Q: The target is a DUF4240 domain-containing protein from Cellulosimicrobium: MADRWRTEIDALLADDVSALERQVLADYEITDAELAEARDAYARCMSDRGLEADFGDGDGFSYGATQESQDAFRSASADPEAALDQIPTIADACADGTIWDIGLYYREMRSNPEGRSLLELWRECLESAGVDEIHDLTDQELQELVDDESYVPPPEVGTCVS

The starting antibody Fv, numbered sequentially along each chain, is: VH: QVQLQESGPGLVKPSETLSLTCTVSGGSLRGYEWSWVRQPPGKGLEWIGYILSNGLTRYNPSLKSRLTISVDMSKSQFSLTLSSATAADTAVYYCARPPSKNTPSRESYWGQGTLVTVSS VL: DIVMTQSPLSLPVTPGEPASISCRSSQSLLYRSRHNLLAWYLQKPGQSPQLLIYLASFQASGVPDRFSGSGSGTDFTLKISRVEAEDVGVYYCMQYLEYPYTFGQGTRLEIK

Backbone model:
């Protein structure tokens, strides 16, 4: 597994996360079953508040409310015109600790399993072109090198990094 | 392969209602915020608002009193009306599925944009 | 409303050289102490905006690796490691933490 995702997940787990997030992310792998569990947790949280989860067919997650629920929000509010404005806040609260981070890393780790950054690609391209002296540069030092206007890498590096 | 296409009149008279429709193909409307964004000629971008597939909306407060966004799930369309149009509403109007707070996505889809001119 | 301020507003560059664009928000874009809800767009001449970066540092699908984003809180940077002729256009940052979502005023990148 790429160092980037391990680092980001470690940083997340160092914060106050839900029991679900801690359980799912502890092994740095998110299964289809764990994604489904996170979706179910979001849906239950929303359902307890009279709202619906809407996952569609893709990677999206959103929410809805029946007309009955919308009417209930309006009836309970001192300002019926603004009653539905609270729904996004409720959806935010339900997504935190359930689907928001788990869904994000599920997608990112499948789409970019190497965790590639532009700087990591530069390291690989320069080394492949025989520029081995960059091996000992820190990321900051390498960033300064590739940003230097006077630096001219081997021609094949330009194709490689693009 | 989601594609968005704006349609509607390109010329609107002052005080009349500006009306546009976005047709979405290649995917479901469910699970996303479907947005309108505009760009006055030579100026920057302004977020107008969004609609969810269930009809829930959020509007830019600057436009809220004149603005309606609606969705037709059977036609895979969402629409914009802006009443009491003025010259300040002249802009290129885009429909879009941008990243949003509730739907962080590596994919974003925009229509090609349509110029609406408000002029007598 | 969260005000987004970009600099520079005009950025002439030589092809093959790096470019850097700054975006500052009037308040923190950090969502629940985890992610910054900041996107970068490129609008090429005559085209609609194209997403480059979301969550401040995540590359959008199909975007070349030469585009990278960084920053946290109120200060954000878009970097282009090697500018190509096709990168000409106006770059916008957008915050999506609070409604209404708001854009920076744009940075016009031109070949000098």
């Amino acid at each position: 597994m790429a160092d980037r995702w391990r680092t980001e997940i470690d940083a997340l787990l160092a914060d106050d996360v839900s029991a679900l997030e801690r359980q799912v992310l502890a092994d740095y792998e998110i299964t289809d079953a764990e994604l489904a569990e996170a979706r179910d947790a979001y849906a239950r949280c929303m359902s307890d508040r009279g709202l619906e989860a809407d996952f569609g067919d893709g990677d999206g997650f959103s929410y809805g409310a029946t007309q009955e629920s919308q009417d209930a929000f309006r009836s309970a509010s001192a300002d019926p015109e603004a009653a539905l404005d609270q729904i996004p806040t409720i959806a935010d609260a339900c997504a935190d600790g359930t689907i928001w981070d788990i869904g994000l890393y599920y997608r990112e780790m499948r789409s970019n399993p190497e965790g590639r950054s532009l700087l990591e690609l530069w390291r690989e391209c320069l080394e492949s072109a025989g520029v081995d002296e960059i091996h000992d540069l820190t990321d900051q030092e390498l960033q300064e090198l590739v940003d230097d206007e006077s630096y001219v890498p081997p021609p094949e590096v330009g194709t490689c990094v693009s | 392969q989601v594609q968005l296409q704006e349609s509607g009149p390109g010329l609107v008279k002052p005080s009349e209602t500006l009306s546009l429709t976005c047709t979405v193909s290649g995917g479901s409307l469910r699970g996303y915020e479907w947005s309108w964004v505009r760009q006055p000629p030579g100026k920057g971008l302004e977020w107008i608002g969004y609609i969810l597939s269930n009809g829930l909306t959020r509007y830019n407060p600057s436009l809220k009193s004149r603005l309606t966004i609606s969705v037709d799930m059977s036609k895979s369309q969402f629409s914009l009306t802006l009443s009491s149009a003025t010259a300040a509403d002249t802009a290129v109007y885009y429909c879009a599925r941008p990243p949003s707070k509730n739907t962080p996505s590596r994919e974003s889809y925009w229509g090609q944009g349509t110029l609406v001119t408000v002029s007598s | 409303d969260i005000v987004m301020t970009q600099s520079p507003l005009s950025l002439p560059v030589t092809p093959g050289e790096p470019a850097s664009i700054s975006c500052r928000s009037s308040q923190s874009l950090l969502y629940r102490s985890r992610h910054n809800l900041l996107a970068w767009y490129l609008q090429k001449p005559g085209q609609s905006p194209q997403l480059l970066i979301y969550l401040a540092s995540f590359q959008a699908s199909g975007v070349p690796d030469r585009f990278s984003g960084s920053g946290s809180g109120t200060d954000f940077t878009l970097k282009i490691s090697r500018v190509e002729a096709e990168d000409v256009g106006v770059y916008y940052c957008m915050q999506y933490l609070e409604y209404p979502y708001t854009f920076g005023q744009g940075t016009r990148l031109e070949i000098k």

A: Every structure and binding change here is a computed prediction, not a measurement.

Q: With H: and L: marking the binder's heavy and light chains, and target residues unprefixed, take H:R30Y+H:N102P+L:Y31R. H:Arg30 forms a salt bridge with Asp54, H:Asn102 lies against Phe61 and Tyr63, and L:Tyr31 against Trp100. What outcome would you anticipate?

A: A predicted decline, so the start remains the parent. H:Tyr30 trades Asp54 for Ser62, H:Pro102 keeps only Phe61, and L:Arg31 adds salt bridges to Asp92 and Asp96. Heavy-chain losses, including hydrogen bonds to Asp54 and Tyr63, may outweigh that addition.

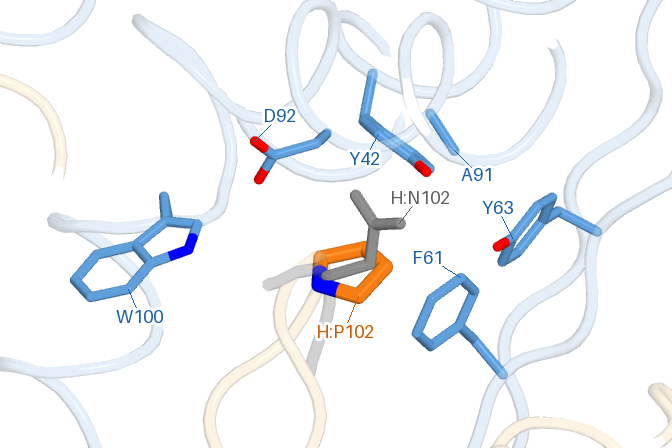
H:N102P is shown near Phe61 and Tyr63, with the old side chain gray, the new one orange and target residues blue. The close-ups each come from a single predicted structure, whose polar contacts are dashed; the discussion ignores those that don't recur across predictions.

Q: L:Leu55 touches Trp100 and Leu104, while L:Phe58 touches Trp5, Leu104 and Glu108. Does L:L55E+L:F58I gain or lose affinity?

A: It loses a great deal of predicted affinity. Both new side chains only graze the target. This largely hydrophobic patch probably suits neither a carboxylate nor a smaller substitute for the ring.

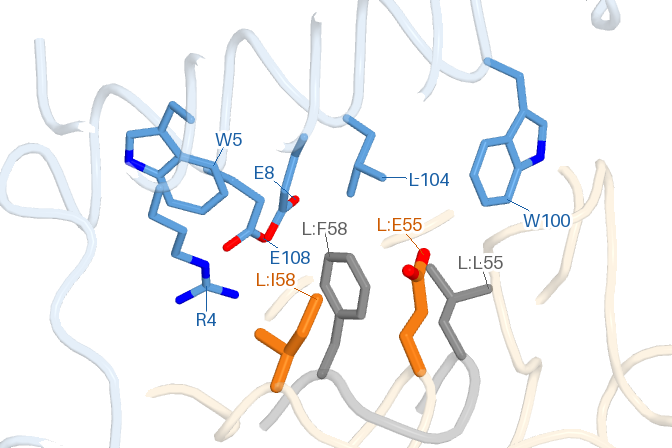
L:L55E+L:F58I is shown with Trp5, Trp100, Leu104 and Glu108.

Q: H:Ser105, in CDR-H3, hydrogen-bonds to Asp59. Is binding better after H:S105R, or not?

A: Not better; it is predicted to be unchanged, so the parent stays. The arginine rests against Asp59 and bonds to its backbone, but repulsion from nearby Arg107 may cancel any benefit.

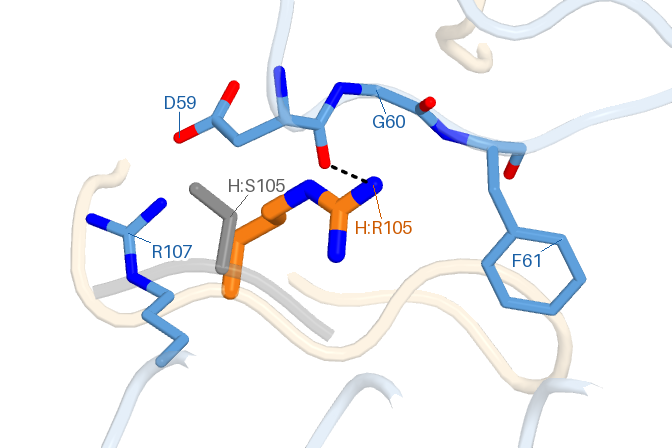
H:S105R is shown near Asp59 and Arg107.

Q: In CDR-H1, the backbone of H:Gly31 hydrogen-bonds to Asp54 and Phe61. Is H:G31N worse at binding than the parent?

A: Yes, it is predicted to be worse. The asparagine meets Asp54, Phe55 and Ser62 and bonds to the Phe55 backbone, but both original bonds disappear, as do those from H:Tyr50 to Tyr63 and H:Ser53 to Asp54. Its new contacts apparently fail to compensate.

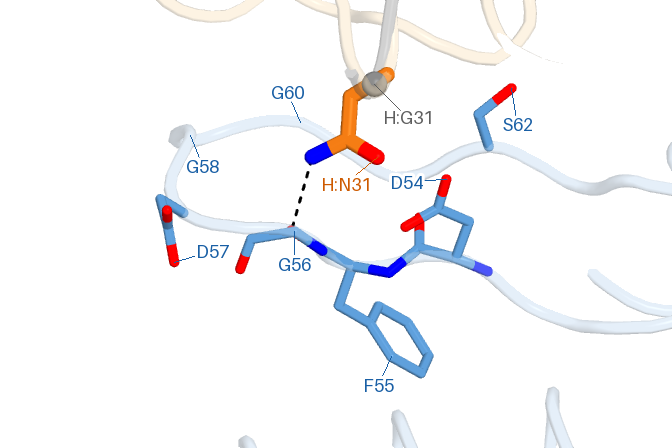
H:G31N is shown near Asp54, Phe55 and Ser62, with the old binder laid onto the new pose.

Q: H:Leu56 contacts Tyr63, Gly64 and Ile87; H:Asn102 contacts Phe61 and Tyr63; H:Pro104 contacts Trp100 and Arg107. True or false: H:L56F+H:N102T+H:P104K would outperform the parent.

A: False, they are predicted to tie, and the parent stays. H:Phe56 exchanges Gly64 for Leu84, H:Thr102 adds a bond to the Phe61 backbone, and H:Lys104 exchanges Arg107 for Leu104. These trades may balance out.

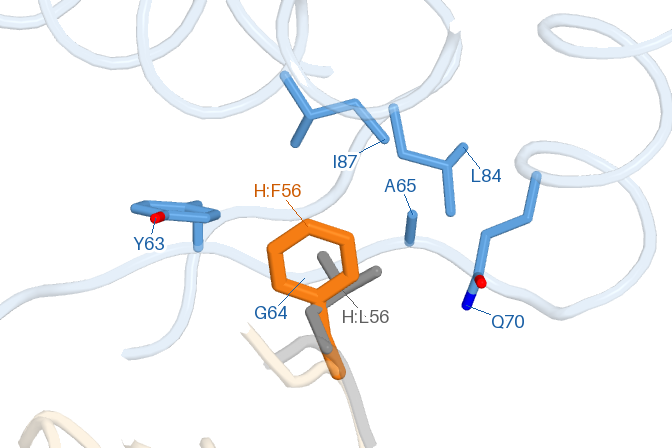
H:L56F is shown with Tyr63, Leu84 and Ile87.

Q: What would you anticipate from L:Y31R alone, replacing the CDR-L1 tyrosine beside Trp100?

A: A predicted improvement, making this the new parent. The arginine keeps the Trp100 contact and forms salt bridges with Asp92 and Asp96, although H:Lys101 loses its own to Asp92. A long, positive side chain seems to suit a ring flanked by acids. The first variant's decline therefore probably comes from its heavy-chain mutations.

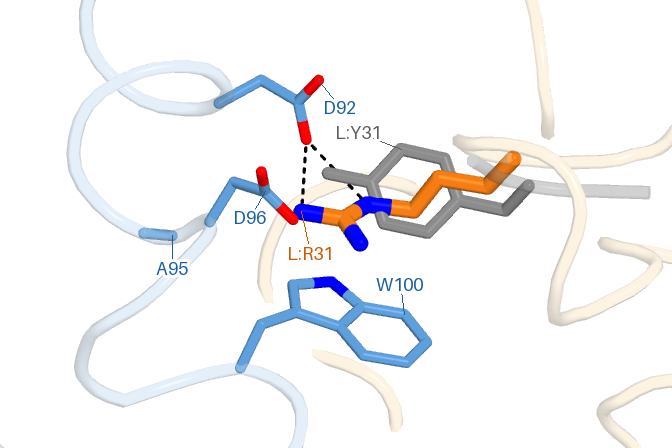
L:Y31R is shown with Asp92, Asp96 and Trp100.

Q: H:E33Y+L:R31W replaces that bridging arginine and a glutamate that just brushes Tyr63. Does it gain or lose affinity?

A: Neither; predicted affinity is about unchanged, so L:Arg31 stays. L:Trp31 retains Trp100 without the salt bridges. Compensation may come from H:Tyr33 settling against Ser62 and Tyr63, and from H:Lys101 regaining its bridge to Asp92.

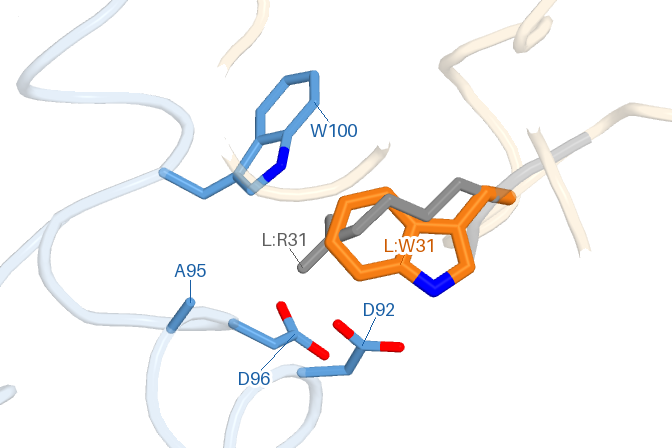
L:R31W is shown beside Asp92, Asp96 and Trp100.

Q: H:Leu52 touches Tyr63, L:Arg31 engages Asp92, Asp96 and Trp100, and L:Leu55 sits against Trp100 and Leu104. Is binding better after H:L52I+L:R31A+L:L55W?

A: No, it is predicted to be far worse. The pose shifts, and although H:Ile52 meets Ser62 and Tyr63, neither new light-chain residue holds a steady contact. Alanine cannot form the salt bridges, and tryptophan may be too bulky for the leucine's place.

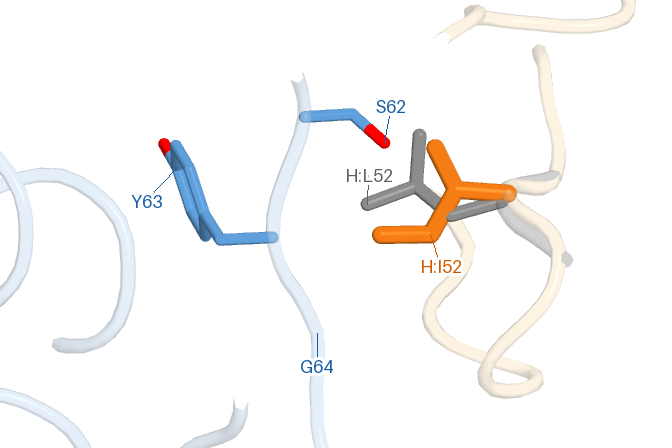
H:L52I is shown near Ser62 and Tyr63, with the old binder laid onto the new pose.

Q: H:G31T+H:L52V changes the glycine bonded to Asp54 and Phe61 and the leucine against Tyr63. Is it worse than the parent?

A: No, it is predicted to be equivalent, and is not kept. H:Thr31 loses those bonds but leans on Phe55 and Phe61, while H:Val52 scarcely reaches Tyr63. New hydrogen bonds from H:Glu33 to Tyr63 and H:Asn54 to Glu52 may make up the difference.

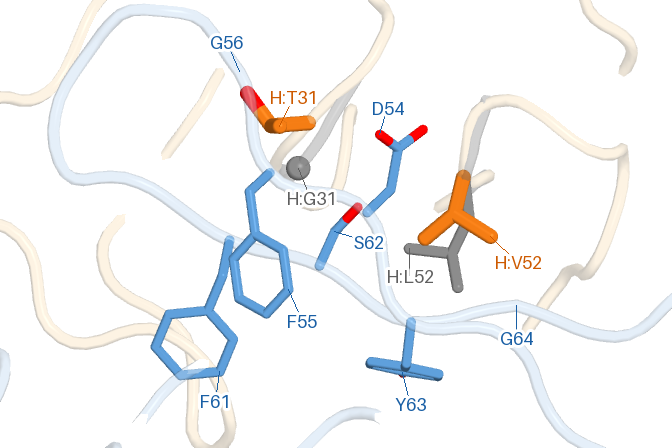
H:G31T+H:L52V is shown near Phe55, Phe61 and Tyr63, with the old binder laid onto the new pose.

Q: L:Arg31 bridges Asp92 and Asp96, L:Ser57 grazes Arg4, and L:Phe58 covers Trp5, Leu104 and Glu108. True or false: L:R31H+L:S57Y+L:F58D would outperform the parent.

A: False, it is predicted to underperform badly. L:His31 keeps Trp100 but replaces the bridges with a hydrogen bond to Asp92, and L:Tyr57 finds no stable partner. L:Asp58 pairs with Arg4 but sits near Glu108. Lost bridges, lost hydrophobic contact and repulsion could all contribute.

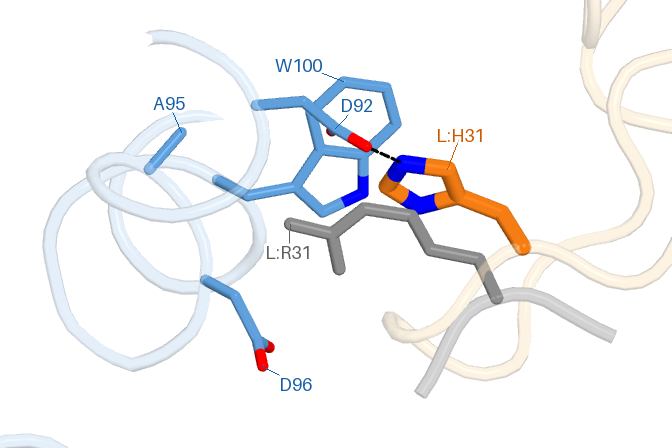
L:R31H is shown with Asp92, Asp96 and Trp100.

Q: In this parent, H:Asn102 rests against Tyr63. What would you anticipate from H:N102S?

A: Essentially no predicted change, so the parent stays. Serine only skims Phe61, Ser62 and Tyr63, suggesting that the asparagine's contact contributes little.

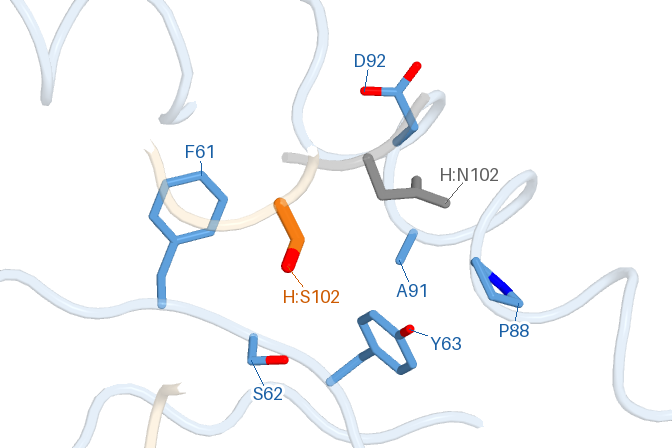
H:N102S is shown near Phe61, Ser62 and Tyr63.

Q: H:Leu56 now touches Tyr63, Gly64 and Gln70, and the framework residue L:Tyr54 hydrogen-bonds to Glu108. Does H:L56S+L:Y54K gain or lose affinity?

A: It loses predicted affinity. L:Lys54 makes a salt bridge with Glu108, but H:Ser56 hardly reaches Gly64 and Ala65, and heavy-chain bonds to Asp54 and Phe61 disappear. Losing the leucine's hydrophobic bulk may cost more than the bridge returns.

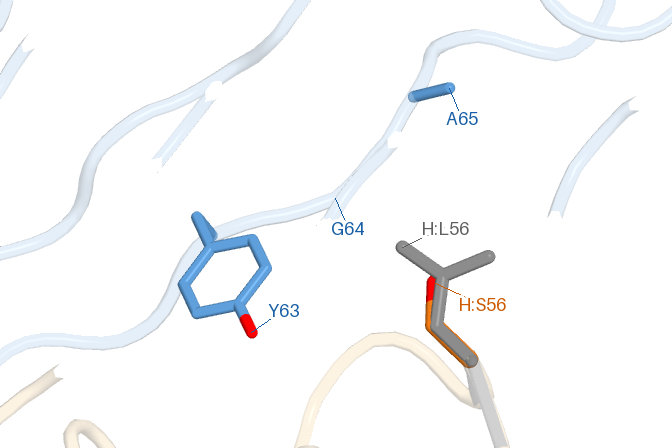
H:L56S is shown near Tyr63, Gly64 and Ala65, with the old binder laid onto the new pose.

Q: H:Leu52 meets Tyr63, H:Pro104 meets Trp100 and Arg107, and L:Arg32 bridges Asp92 and Asp96. Is binding better after H:L52Q+H:P104G+L:R32Y, or not?

A: Not better; modelled binding is about the same, and the parent stays. H:Gln52 adds a bond to Ser62, H:Gly104 keeps only the backbone bond to Arg107, and L:Tyr32 lies against Asp96. H:Lys101 again pairs with Asp92, perhaps softening the loss of the arginine.

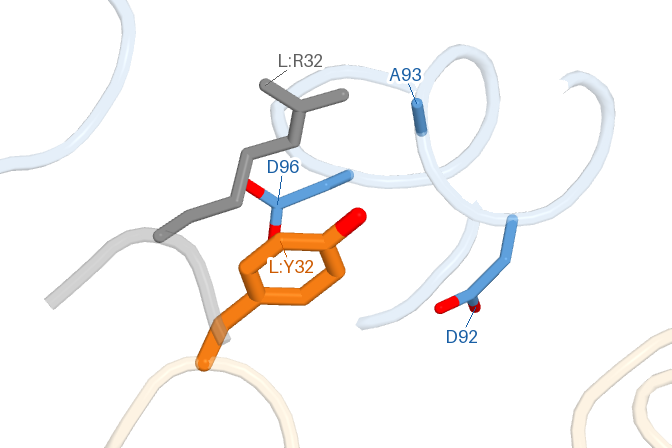
L:R32Y is shown beside Asp92, Ala93 and Asp96.

Q: In CDR-H2, H:Leu56 contacts Tyr63, Gly64 and Gln70, and H:Arg58 forms a salt bridge with Asp85. Is H:L56F+H:R58I worse than the parent?

A: No, it is predicted to bind better and becomes the parent. H:Phe56 spreads across Tyr63, Ala65, Gln70, Ile87 and Pro88, and H:Ile58 also meets Pro88. Covering this largely nonpolar surface seems worth more than the salt bridge. Neither mutation is isolated, and H:L56F appears in an earlier tie, so credit goes to the pair.

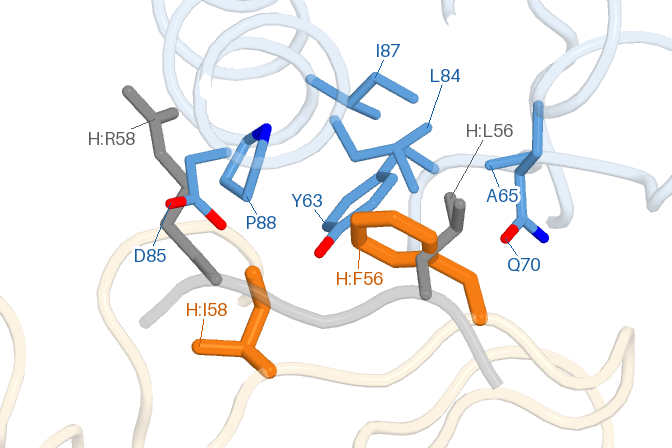
H:L56F+H:R58I is shown with Tyr63, Asp85, Ile87 and Pro88.

Q: H:Asn54 now touches Ala65 and Thr66, H:Lys101 touches Asp92 and bonds through its backbone to Trp100, and H:Arg106 pairs with Glu108 and touches Ser111. True or false: H:N54S+H:K101F+H:R106L would outperform the parent.

A: True, it is predicted to do so, and is kept. H:Ser54 fits against Gly64 and Ala65, bonding to the latter's backbone, while H:Phe101 rests on Asp92 and H:Leu106 on Arg107. H:Asn102 gains a bond to the Pro88 backbone, H:Pro104 reaches Leu104, and H:Glu107 no longer sits close to Asp59. The loops may simply fit better, though no single mutation can take the credit.

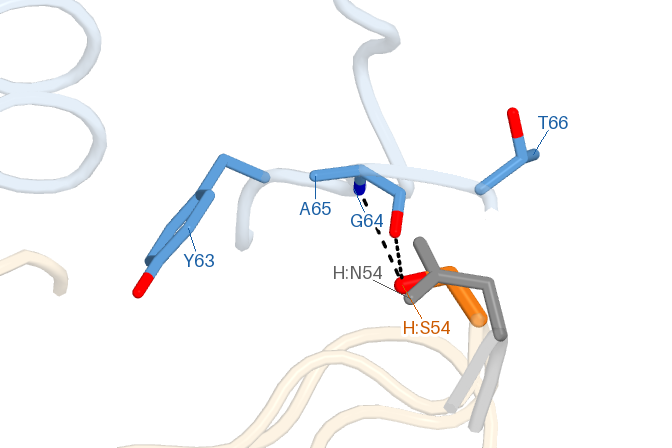
H:N54S is shown near Gly64, Ala65 and Thr66.

Q: Which design is best overall?

A: The one carrying H:N54S+H:L56F+H:R58I+H:K101F+H:R106L+L:Y31R, predicted to bind far better than the start, with a confidently modelled interface: VH: QVQLQESGPGLVKPSETLSLTCTVSGGSLRGYEWSWVRQPPGKGLEWIGYILSSGFTIYNPSLKSRLTISVDMSKSQFSLTLSSATAADTAVYYCARPPSFNTPSLESYWGQGTLVTVSS VL: DIVMTQSPLSLPVTPGEPASISCRSSQSLLRRSRHNLLAWYLQKPGQSPQLLIYLASFQASGVPDRFSGSGSGTDFTLKISRVEAEDVGVYYCMQYLEYPYTFGQGTRLEIK

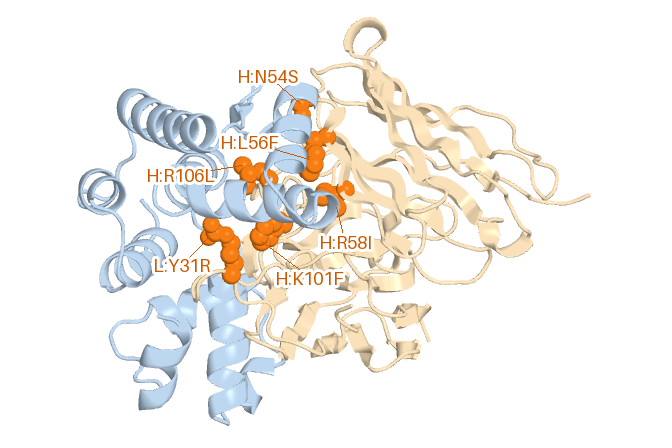
The whole final complex is shown with the target pale blue, the binder pale orange and side chains that differ from the start as orange spheres.

Q: What does this target want from a binder?

A: The predictions favor positive charge facing Asp92 and Asp96. L:Arg31 has the clearest support, although variants replacing it or L:Arg32 can tie when other mutations accompany the change. Over Trp5, Trp100 and Leu104, they favor well-fitted hydrophobic side chains, namely L:Leu55 and L:Phe58.

On the heavy chain, they favor aromatic H:Phe56 with aliphatic H:Ile58 across Tyr63, Ile87 and Pro88. As a group, they also favor small, polar H:Ser54 with nonpolar H:Phe101 and H:Leu106.

They argue against asparagine at H:31 and, from combined mutations only, against acids at L:55 or L:58, tryptophan at L:55 and serine at H:56. Every large predicted loss involves replacing L:Leu55 or L:Phe58, and a new salt bridge does not rescue either variant that gains one while giving up the hydrophobic side chain at L:58 or H:56.